Design review of an antibody Fv against the laf2 SWIRM domain

The target was the SWIRM domain of the Schizosaccharomyces pombe protein laf2.

Target sequence: LKAEWKGPPLDLSDDPYRDLLHPAELHLASTLRLPCLIYLDNKKRIFAEWHHRRQQGLTFRKTDAQRASRVDVNKASRLWKAFHEVGFFDD

Starting Fv, with heavy chain (HC) and light chain (LC) each numbered sequentially: VH: EVQLVQSGAEVKKPGASVKVSCKASGYTFTTNMMHWVRQAPGQGLEWIGGINPNYGGTVYRRKFQGRVTMTADTSTSTVYMELSSLRSEDTAVYYCARGWHPVTADVWGQGTLVTVSS VL: DVQVTQSPSSLSASVGDRVTITCRSSQSPFYPNGMTILSWYLHKPGKAPQLLIYEVSNRASGVPDRFSGSGSGTDFTLTISSLQPEDFATYYCMQVHNSGETFGQGTKVEIK

The two are predicted to dock like this:
Amino acid sequence: LKAEWKGPPLDLSDDPYRDLLHPAELHLASTLRLPCLIYLDNKKRIFAEWHHRRQQGLTFRKTDAQRASRVDVNKASRLWKAFHEVGFFDD
Amino acid sequence: EVQLVQSGAEVKKPGASVKVSCKASGYTFTTNMMHWVRQAPGQGLEWIGGINPNYGGTVYRRKFQGRVTMTADTSTSTVYMELSSLRSEDTAVYYCARGWHPVTADVWGQGTLVTVSS
Amino acid sequence: DVQVTQSPSSLSASVGDRVTITCRSSQSPFYPNGMTILSWYLHKPGKAPQLLIYEVSNRASGVPDRFSGSGSGTDFTLTISSLQPEDFATYYCMQVHNSGETFGQGTKVEIK
Repeated sequence: LKAEWKGPPLDLSDDPYRDLLHPAELHLASTLRLPCLIYLDNKKRIFAEWHHRRQQGLTFRKTDAQRASRVDVNKASRLWKAFHEVGFFDD
Repeated sequence: EVQLVQSGAEVKKPGASVKVSCKASGYTFTTNMMHWVRQAPGQGLEWIGGINPNYGGTVYRRKFQGRVTMTADTSTSTVYMELSSLRSEDTAVYYCARGWHPVTADVWGQGTLVTVSS
Repeated sequence: DVQVTQSPSSLSASVGDRVTITCRSSQSPFYPNGMTILSWYLHKPGKAPQLLIYEVSNRASGVPDRFSGSGSGTDFTLTISSLQPEDFATYYCMQVHNSGETFGQGTKVEIK
């Protein structure tokens, strides 16, 4: 999982939910400046929208992930891109 | 539809360990956290900890750190909670519960009574 | 150590009464970038707990309109607008904060 962000990463060392994230996910969340629960909530929203659209035979695009998310559209785009590039949305 | 089915009641002696199972069905097992909550007789609900079944990461309440282990088996859609060094005050009904937003528990197992007696 | 205290600890009320239960925490919920993780649960003897309200004020699926939640900061409220016979139970709030998840001690609601 890879992402780029203009600001410094968020220090998640004291986040009580950090150990619920895979180390690669913790790095992604830190890079995008997302607290661990915010990351987990938005991952769930994005994947739920992907499953819903897949069941209806629809494509899953960046804008679909943005609409499903509760973070700013730029962070939602970077989450989508990170997941897409490793094949998570492949059939 | 969505169901969590737990293993049966257990009777244990102090110092032993207990392992309770929670089998999930009706949803994609790896998409939600799974939590364990207990209720001792005459007491309120107490959160023990949780597991992300997708990779097995866990968080435990400090009180239970070192005595509790949670694991997940994705091939059987089952989560396990093992509590060691049992004491009489560990007598309780233990519930598994599926995390919703993202840790709020929307679906609960039926509960497993664990009795610790001399 | 975060303390979550419900008030009252128990109450008796008649069918049709309006019931209000409060939940107070020693600190605000962890992580509210517009997300406050405070929930209310109903628990009857011999049954599993049931989610009533999530994120302060949202009713869970299948929960009747008579249940509502409100609040902010460290003070939150569950209201039952017209108590029904099936509503006798113990009610718990639950908060997420920097040391994990904490339930309130519970409020037992008994029908007169």

All structures and binding changes were computational predictions, and none was checked by measurement.

1. HC Tyr55His + LC Glu55Asp + LC Glu101Met was made on the starting design, the first template. HC Tyr55 had hydrogen-bonded to the backbone of target Asp19 and Leu21, LC Glu55 had paired with target Arg70, and LC Glu101 had grazed target Tyr17. With these mutations, the complex was predicted to be less stable. The histidine kept the tyrosine's contacts and the aspartate added a salt bridge to target Arg45, but LC Tyr31 lost target Asp15 and Pro35, and HC Pro102 lost target Leu37. Those losses may have outweighed the new polar contacts.

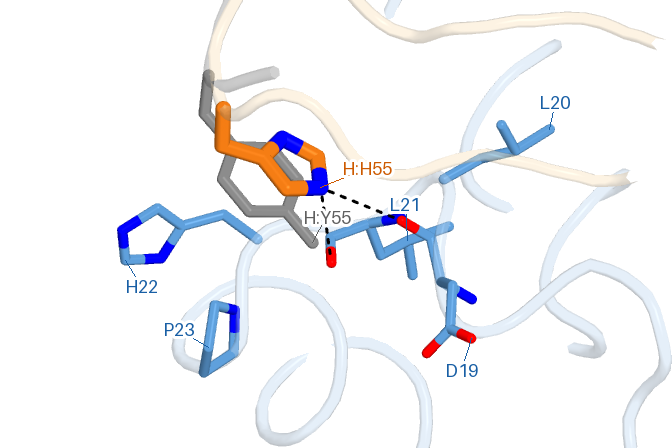
HC Tyr55His beside target Asp19 to Pro23, with the old side chain gray, the new one orange and target residues blue. Dashes in these pictures mark polar contacts in a single prediction; the discussion ignores those that don't recur across predictions.

2. HC Asn54Gln + HC Gly57Asn changed two residues in marginal contact, the first with target Lys43 and the second with target Asp19 and Leu20. With the pair in place, predicted binding stayed about level, and the template was retained. The glutamine hydrogen-bonded to target Lys43, and the asparagine to the target backbone from Asp19 to Leu21. These bonds may only have repaid the cost of displacing water.

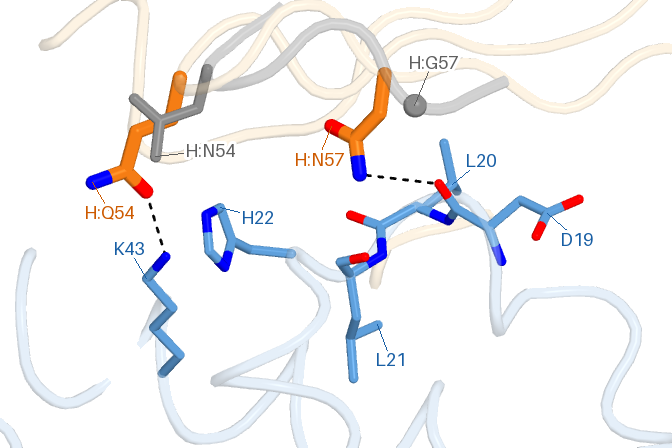
HC Asn54Gln + HC Gly57Asn with target Asp19 to His22 and Lys43.

3. HC Tyr55Asn + HC Val103Phe + LC Pro32Tyr altered three loops. HC Tyr55 had covered target Leu20 to His22, HC Val103 had rested on target Tyr17 and Leu37, and LC Pro32 had made no lasting contact. Afterward the computed affinity was higher, and this variant became the template. HC Asn55 made only a hydrogen bond to the backbone of target Leu20, HC Phe103 lay against target Asp41, and LC Tyr32 covered target Pro35 and Ile38. Burying that nonpolar patch plausibly helped, although no mutation was tested alone.

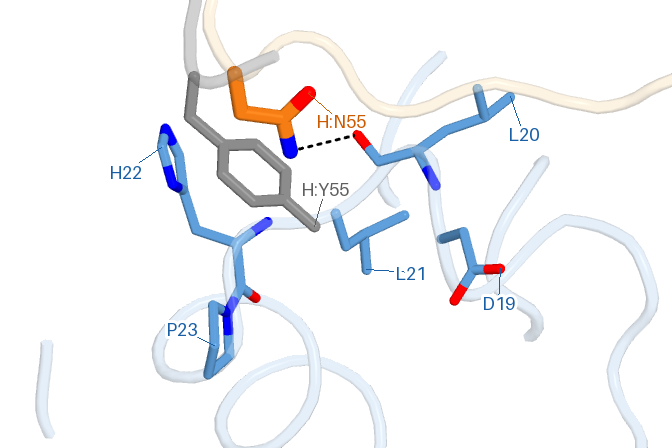
HC Tyr55Asn with target Asp19 to Pro23.

4. HC Asn54Tyr replaced a residue that had just reached target Lys43. For binding, the mutation was predicted to be detrimental. The tyrosine only brushed target Phe88, while HC Val59 and LC Gly100 lost their contacts with target Tyr17. The ring may have shifted the binder while gaining little itself.

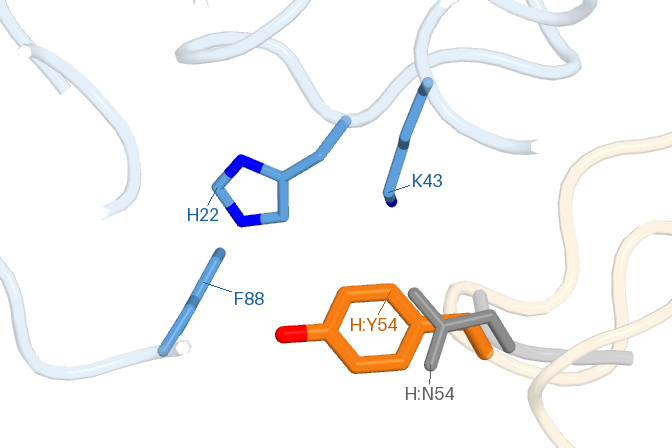
HC Asn54Tyr with target His22, Lys43 and Phe88.

5. HC Thr31Asp + HC Asn55His + HC Pro102Asp came next. The threonine had skimmed target Lys44, the asparagine had bonded to the backbone of target Leu20, and the proline had sat against target Leu40 and Asp41. Relative to the template, the modelled interaction was probably weaker. The histidine gained contacts along target Leu20 to His22, but neither aspartate found a steady partner. Trading the proline's packing for a negative charge near target Asp41 was one plausible cost.

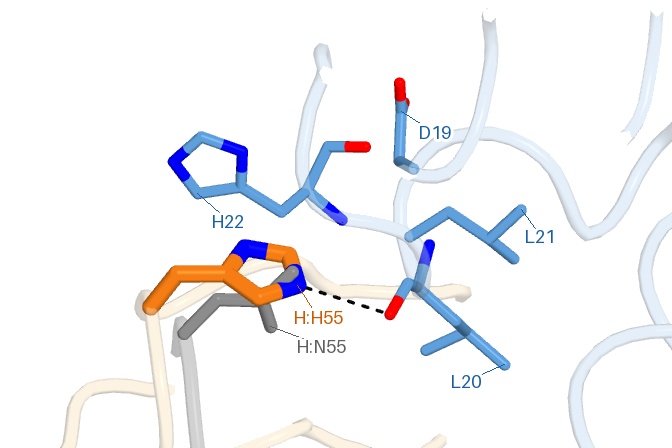
HC Asn55His with target Asp19 to His22.

6. HC His101Arg + LC Asn98Phe replaced a histidine that had hydrogen-bonded to target Asp41 and an asparagine at the edge of target Pro16. This variant was predicted to lose a great deal of affinity. It could not be placed reliably on the target, so no contacts were available to explain the loss.

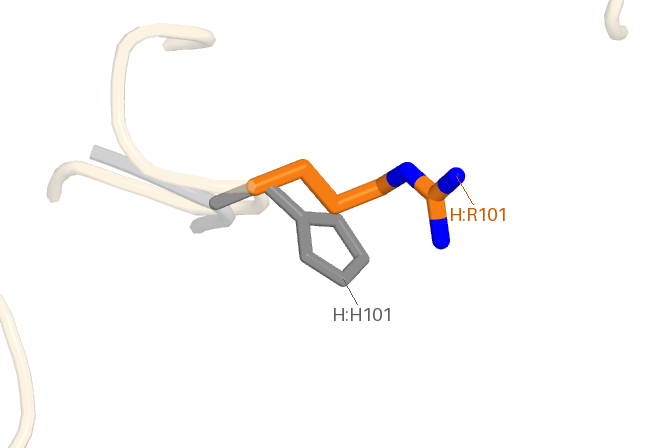
HC His101Arg, with the old binder overlaid on the new pose and no target residue near enough to draw.

7. HC His101Thr + LC His97Ser removed the same HC histidine from beside target Asp41, along with an LC histidine whose backbone had bonded to target Tyr17. Once the binder acquired both, the complex was predicted to be more stable, and the variant became the template. HC Thr101 only grazed target Asp41, LC Ser97 kept the backbone bond, and LC Asn98 settled against target Pro16. The smaller side chains may have let the loops seat better, and the bond to target Asp41 appeared dispensable.

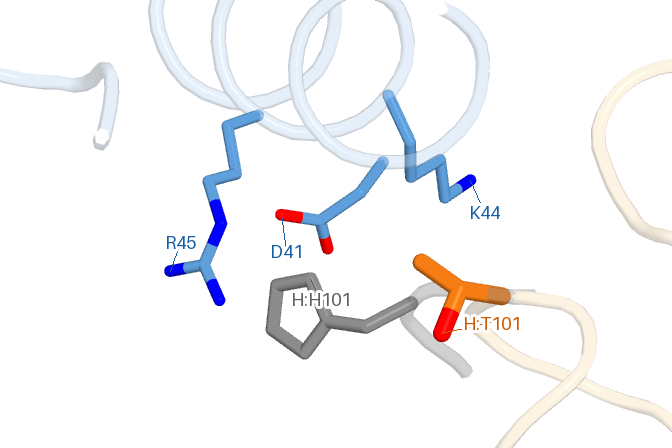
HC His101Thr with target Asp41, Lys44 and Arg45.

8. HC Trp100Glu + LC Met35Ile + LC Glu101Phe followed. The tryptophan had leaned on target Lys44 and the methionine on target Asp41, while LC Glu101 had lacked a steady partner. With all three in place, predicted binding rose slightly, and they were carried forward. LC Phe101 and LC Phe30 now packed against target Tyr17, LC Ile35 met target Arg70, and HC Glu100 hardly reached target Lys44. The aromatic packing may have helped, as may the loss of a close, repulsive approach between LC Glu55 and target Asp41.

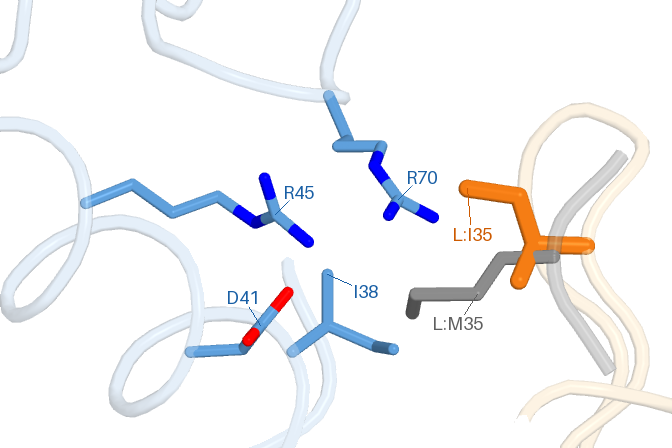
LC Met35Ile with target Ile38, Asp41, Arg45 and Arg70.

9. LC Ile35Leu exchanged a residue lying against target Arg70 for its isomer. After the swap, the computed affinity was about the same, and the template stood. Leucine made the same contact, suggesting that side-chain branching mattered little here.

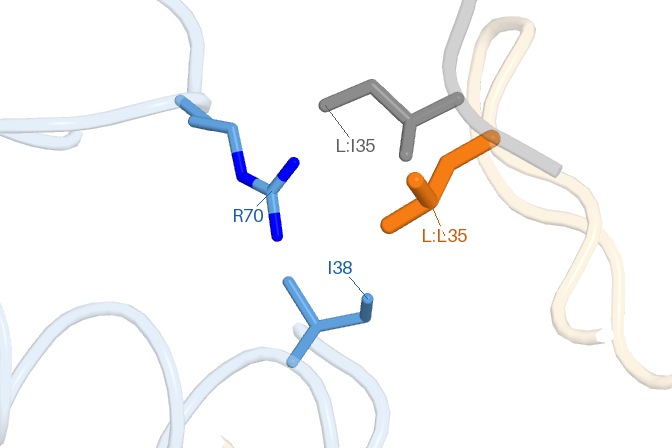
LC Ile35Leu with target Ile38 and Arg70.

10. HC Thr31Ser + HC Asn32His changed two neighbors of target Lys44, which the threonine had brushed and the asparagine had hydrogen-bonded. As far as predicted binding went, the pair was neutral, and it was not kept. The histidine preserved the bond and added packing, and HC Glu100 formed a salt bridge to the same lysine. Contacts lost by LC Phe30 and LC Tyr32 may have offset these gains.

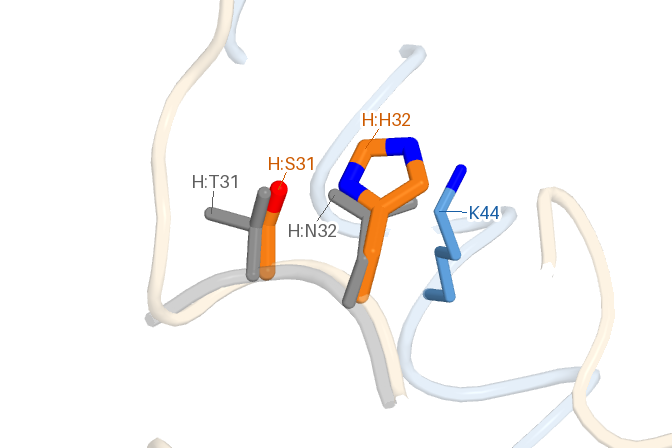
HC Thr31Ser + HC Asn32His with target Lys44.

11. HC Thr101Lys replaced a residue in light contact with target Asp41. Compared with the template, it made the modelled interaction far weaker. The binder adopted a different pose, in which the lysine had no stable partner. A long, positive side chain may have been crowded or repelled near target Lys44 and Arg45, which would also fit the arginine in variant 6.

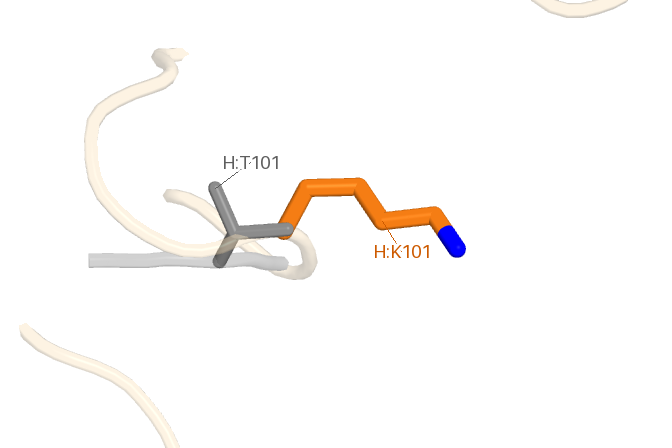
HC Thr101Lys, with the old binder overlaid on the new pose and no target residue near enough to draw.

12. HC Asn55Ile + HC Pro102Leu + LC Ile35Tyr changed residues that had contacted, respectively, the backbone of target Leu20, target Leu40 and Asp41, and target Arg70. The variant was expected to keep roughly the template's affinity and was set aside. HC Ile55 packed along target Leu20 to His22, HC Leu102 met target Leu37 and Leu40, and LC Tyr35 stayed on target Arg70. New nonpolar contact may have compensated for the lost backbone bond.

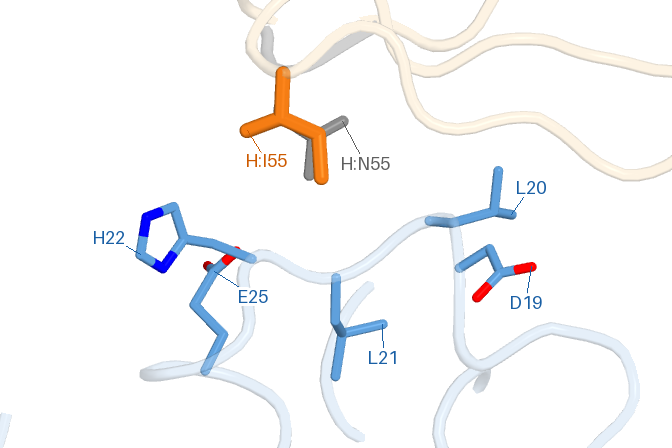
HC Asn55Ile with target Asp19 to His22 and Glu25.

13. LC Ile37Tyr enlarged a residue that had made no consistent contact with the target. With this mutation, the complex was predicted to be slightly more stable, and it became the template. The tyrosine reached target Ile38, while LC Phe30 moved from target Tyr17 and Leu37 to target Pro35 and Ile38. Fuller coverage of that nonpolar patch was the likely benefit.

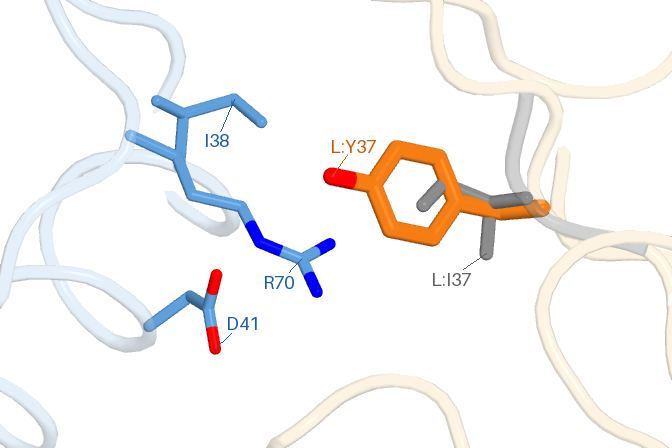
LC Ile37Tyr with target Ile38, Asp41 and Arg70.

14. HC Phe103Tyr + LC Phe30Val + LC Phe101Ile replaced three phenylalanines. The first had covered target Leu37, Ile38 and Asp41, the second target Pro35 and Ile38, and the third target Tyr17. With these in place, predicted binding fell sharply. HC Tyr103 stayed on target Asp41 and hydrogen-bonded to target Arg45 but left the two nonpolar residues, and both smaller LC side chains scarcely reached the target. Lost hydrophobic packing was the probable cause, though the share of each mutation was unknown.

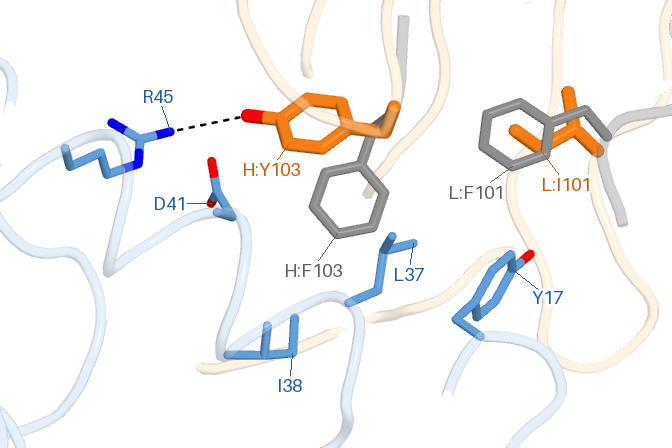
HC Phe103Tyr + LC Phe101Ile with target Tyr17, Leu37, Ile38, Asp41 and Arg45.

15. HC Thr31Ser + HC Asn32Tyr + LC Phe101Trp changed two HC residues that only skimmed target Lys44 in this template, and the LC ring on target Tyr17. Afterward the computed affinity was essentially unchanged, and the template was retained. HC Tyr32 bonded to and packed against target Lys44, and LC Glu55 paired with target Arg45, but LC Trp101 had no steady contact. Either gains and losses cancelled, or the ring's contact with target Tyr17 mattered only modestly.

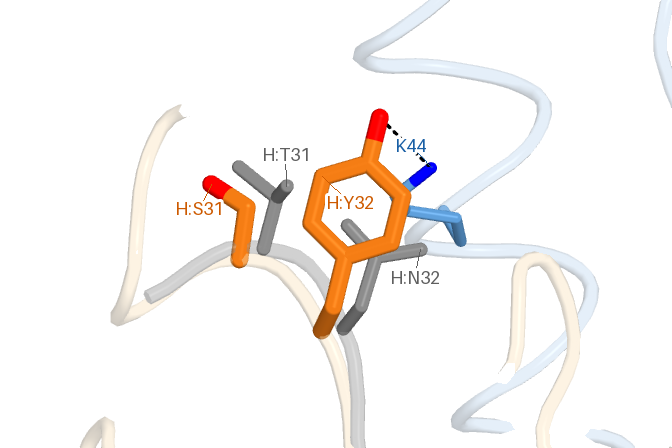
HC Thr31Ser + HC Asn32Tyr with target Lys44.

16. LC Ile35Tyr, this time alone, replaced an isoleucine that by now only grazed target Arg70. Relative to the template, the predicted interaction was neither clearly stronger nor weaker, and the mutation was not kept. The tyrosine packed against target Arg70, but contact with such a flexible side chain may have been worth little, consistent with variants 9 and 12.

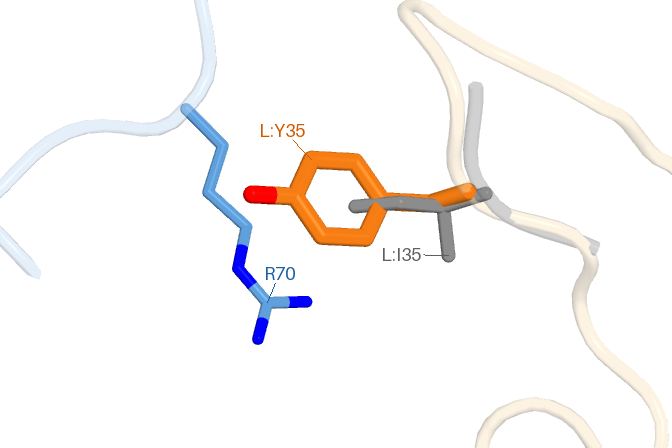
LC Ile35Tyr with target Arg70.

Variant 13 was the best design overall, with far better predicted binding than the start and a confidently modelled interface. It carried HC Tyr55Asn + HC Trp100Glu + HC His101Thr + HC Val103Phe + LC Pro32Tyr + LC Met35Ile + LC Ile37Tyr + LC His97Ser + LC Glu101Phe.

Final sequence: VH: EVQLVQSGAEVKKPGASVKVSCKASGYTFTTNMMHWVRQAPGQGLEWIGGINPNNGGTVYRRKFQGRVTMTADTSTSTVYMELSSLRSEDTAVYYCARGETPFTADVWGQGTLVTVSS VL: DVQVTQSPSSLSASVGDRVTITCRSSQSPFYYNGITYLSWYLHKPGKAPQLLIYEVSNRASGVPDRFSGSGSGTDFTLTISSLQPEDFATYYCMQVSNSGFTFGQGTKVEIK

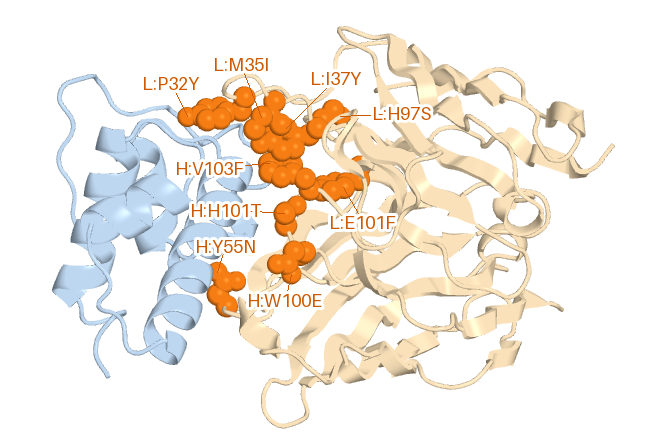
The whole final complex, with the target pale blue, the binder pale orange and side chains that differ from the start as orange spheres.

The predictions favored aromatic coverage of target Pro35, Leu37 and Ile38, supplied by HC Phe103, LC Phe30, LC Tyr32 and LC Tyr37. Only the last had its benefit isolated, and that benefit was slight. Target Tyr17 was held by packing from LC Phe101 and HC Val59 and by backbone hydrogen bonds from LC Ser97 and LC Gly100. Target Leu20 took nonpolar contact from HC Met33 and HC Val59, while HC Asn52 and HC Asn55 bonded to its backbone. Acidic LC Glu55 paired with target Arg70, and a small, uncharged residue suited HC position 101. LC position 35 accepted isoleucine, leucine or tyrosine about equally, and extra polar contacts with target Lys43 or Lys44 brought no net gain.

The predictions argued most clearly against a long, positive side chain at HC position 101 and against replacing the three interface phenylalanines together with smaller or more polar residues. They also disfavored tyrosine at HC position 54 and, less certainly, aspartate at HC position 102, near target Asp41.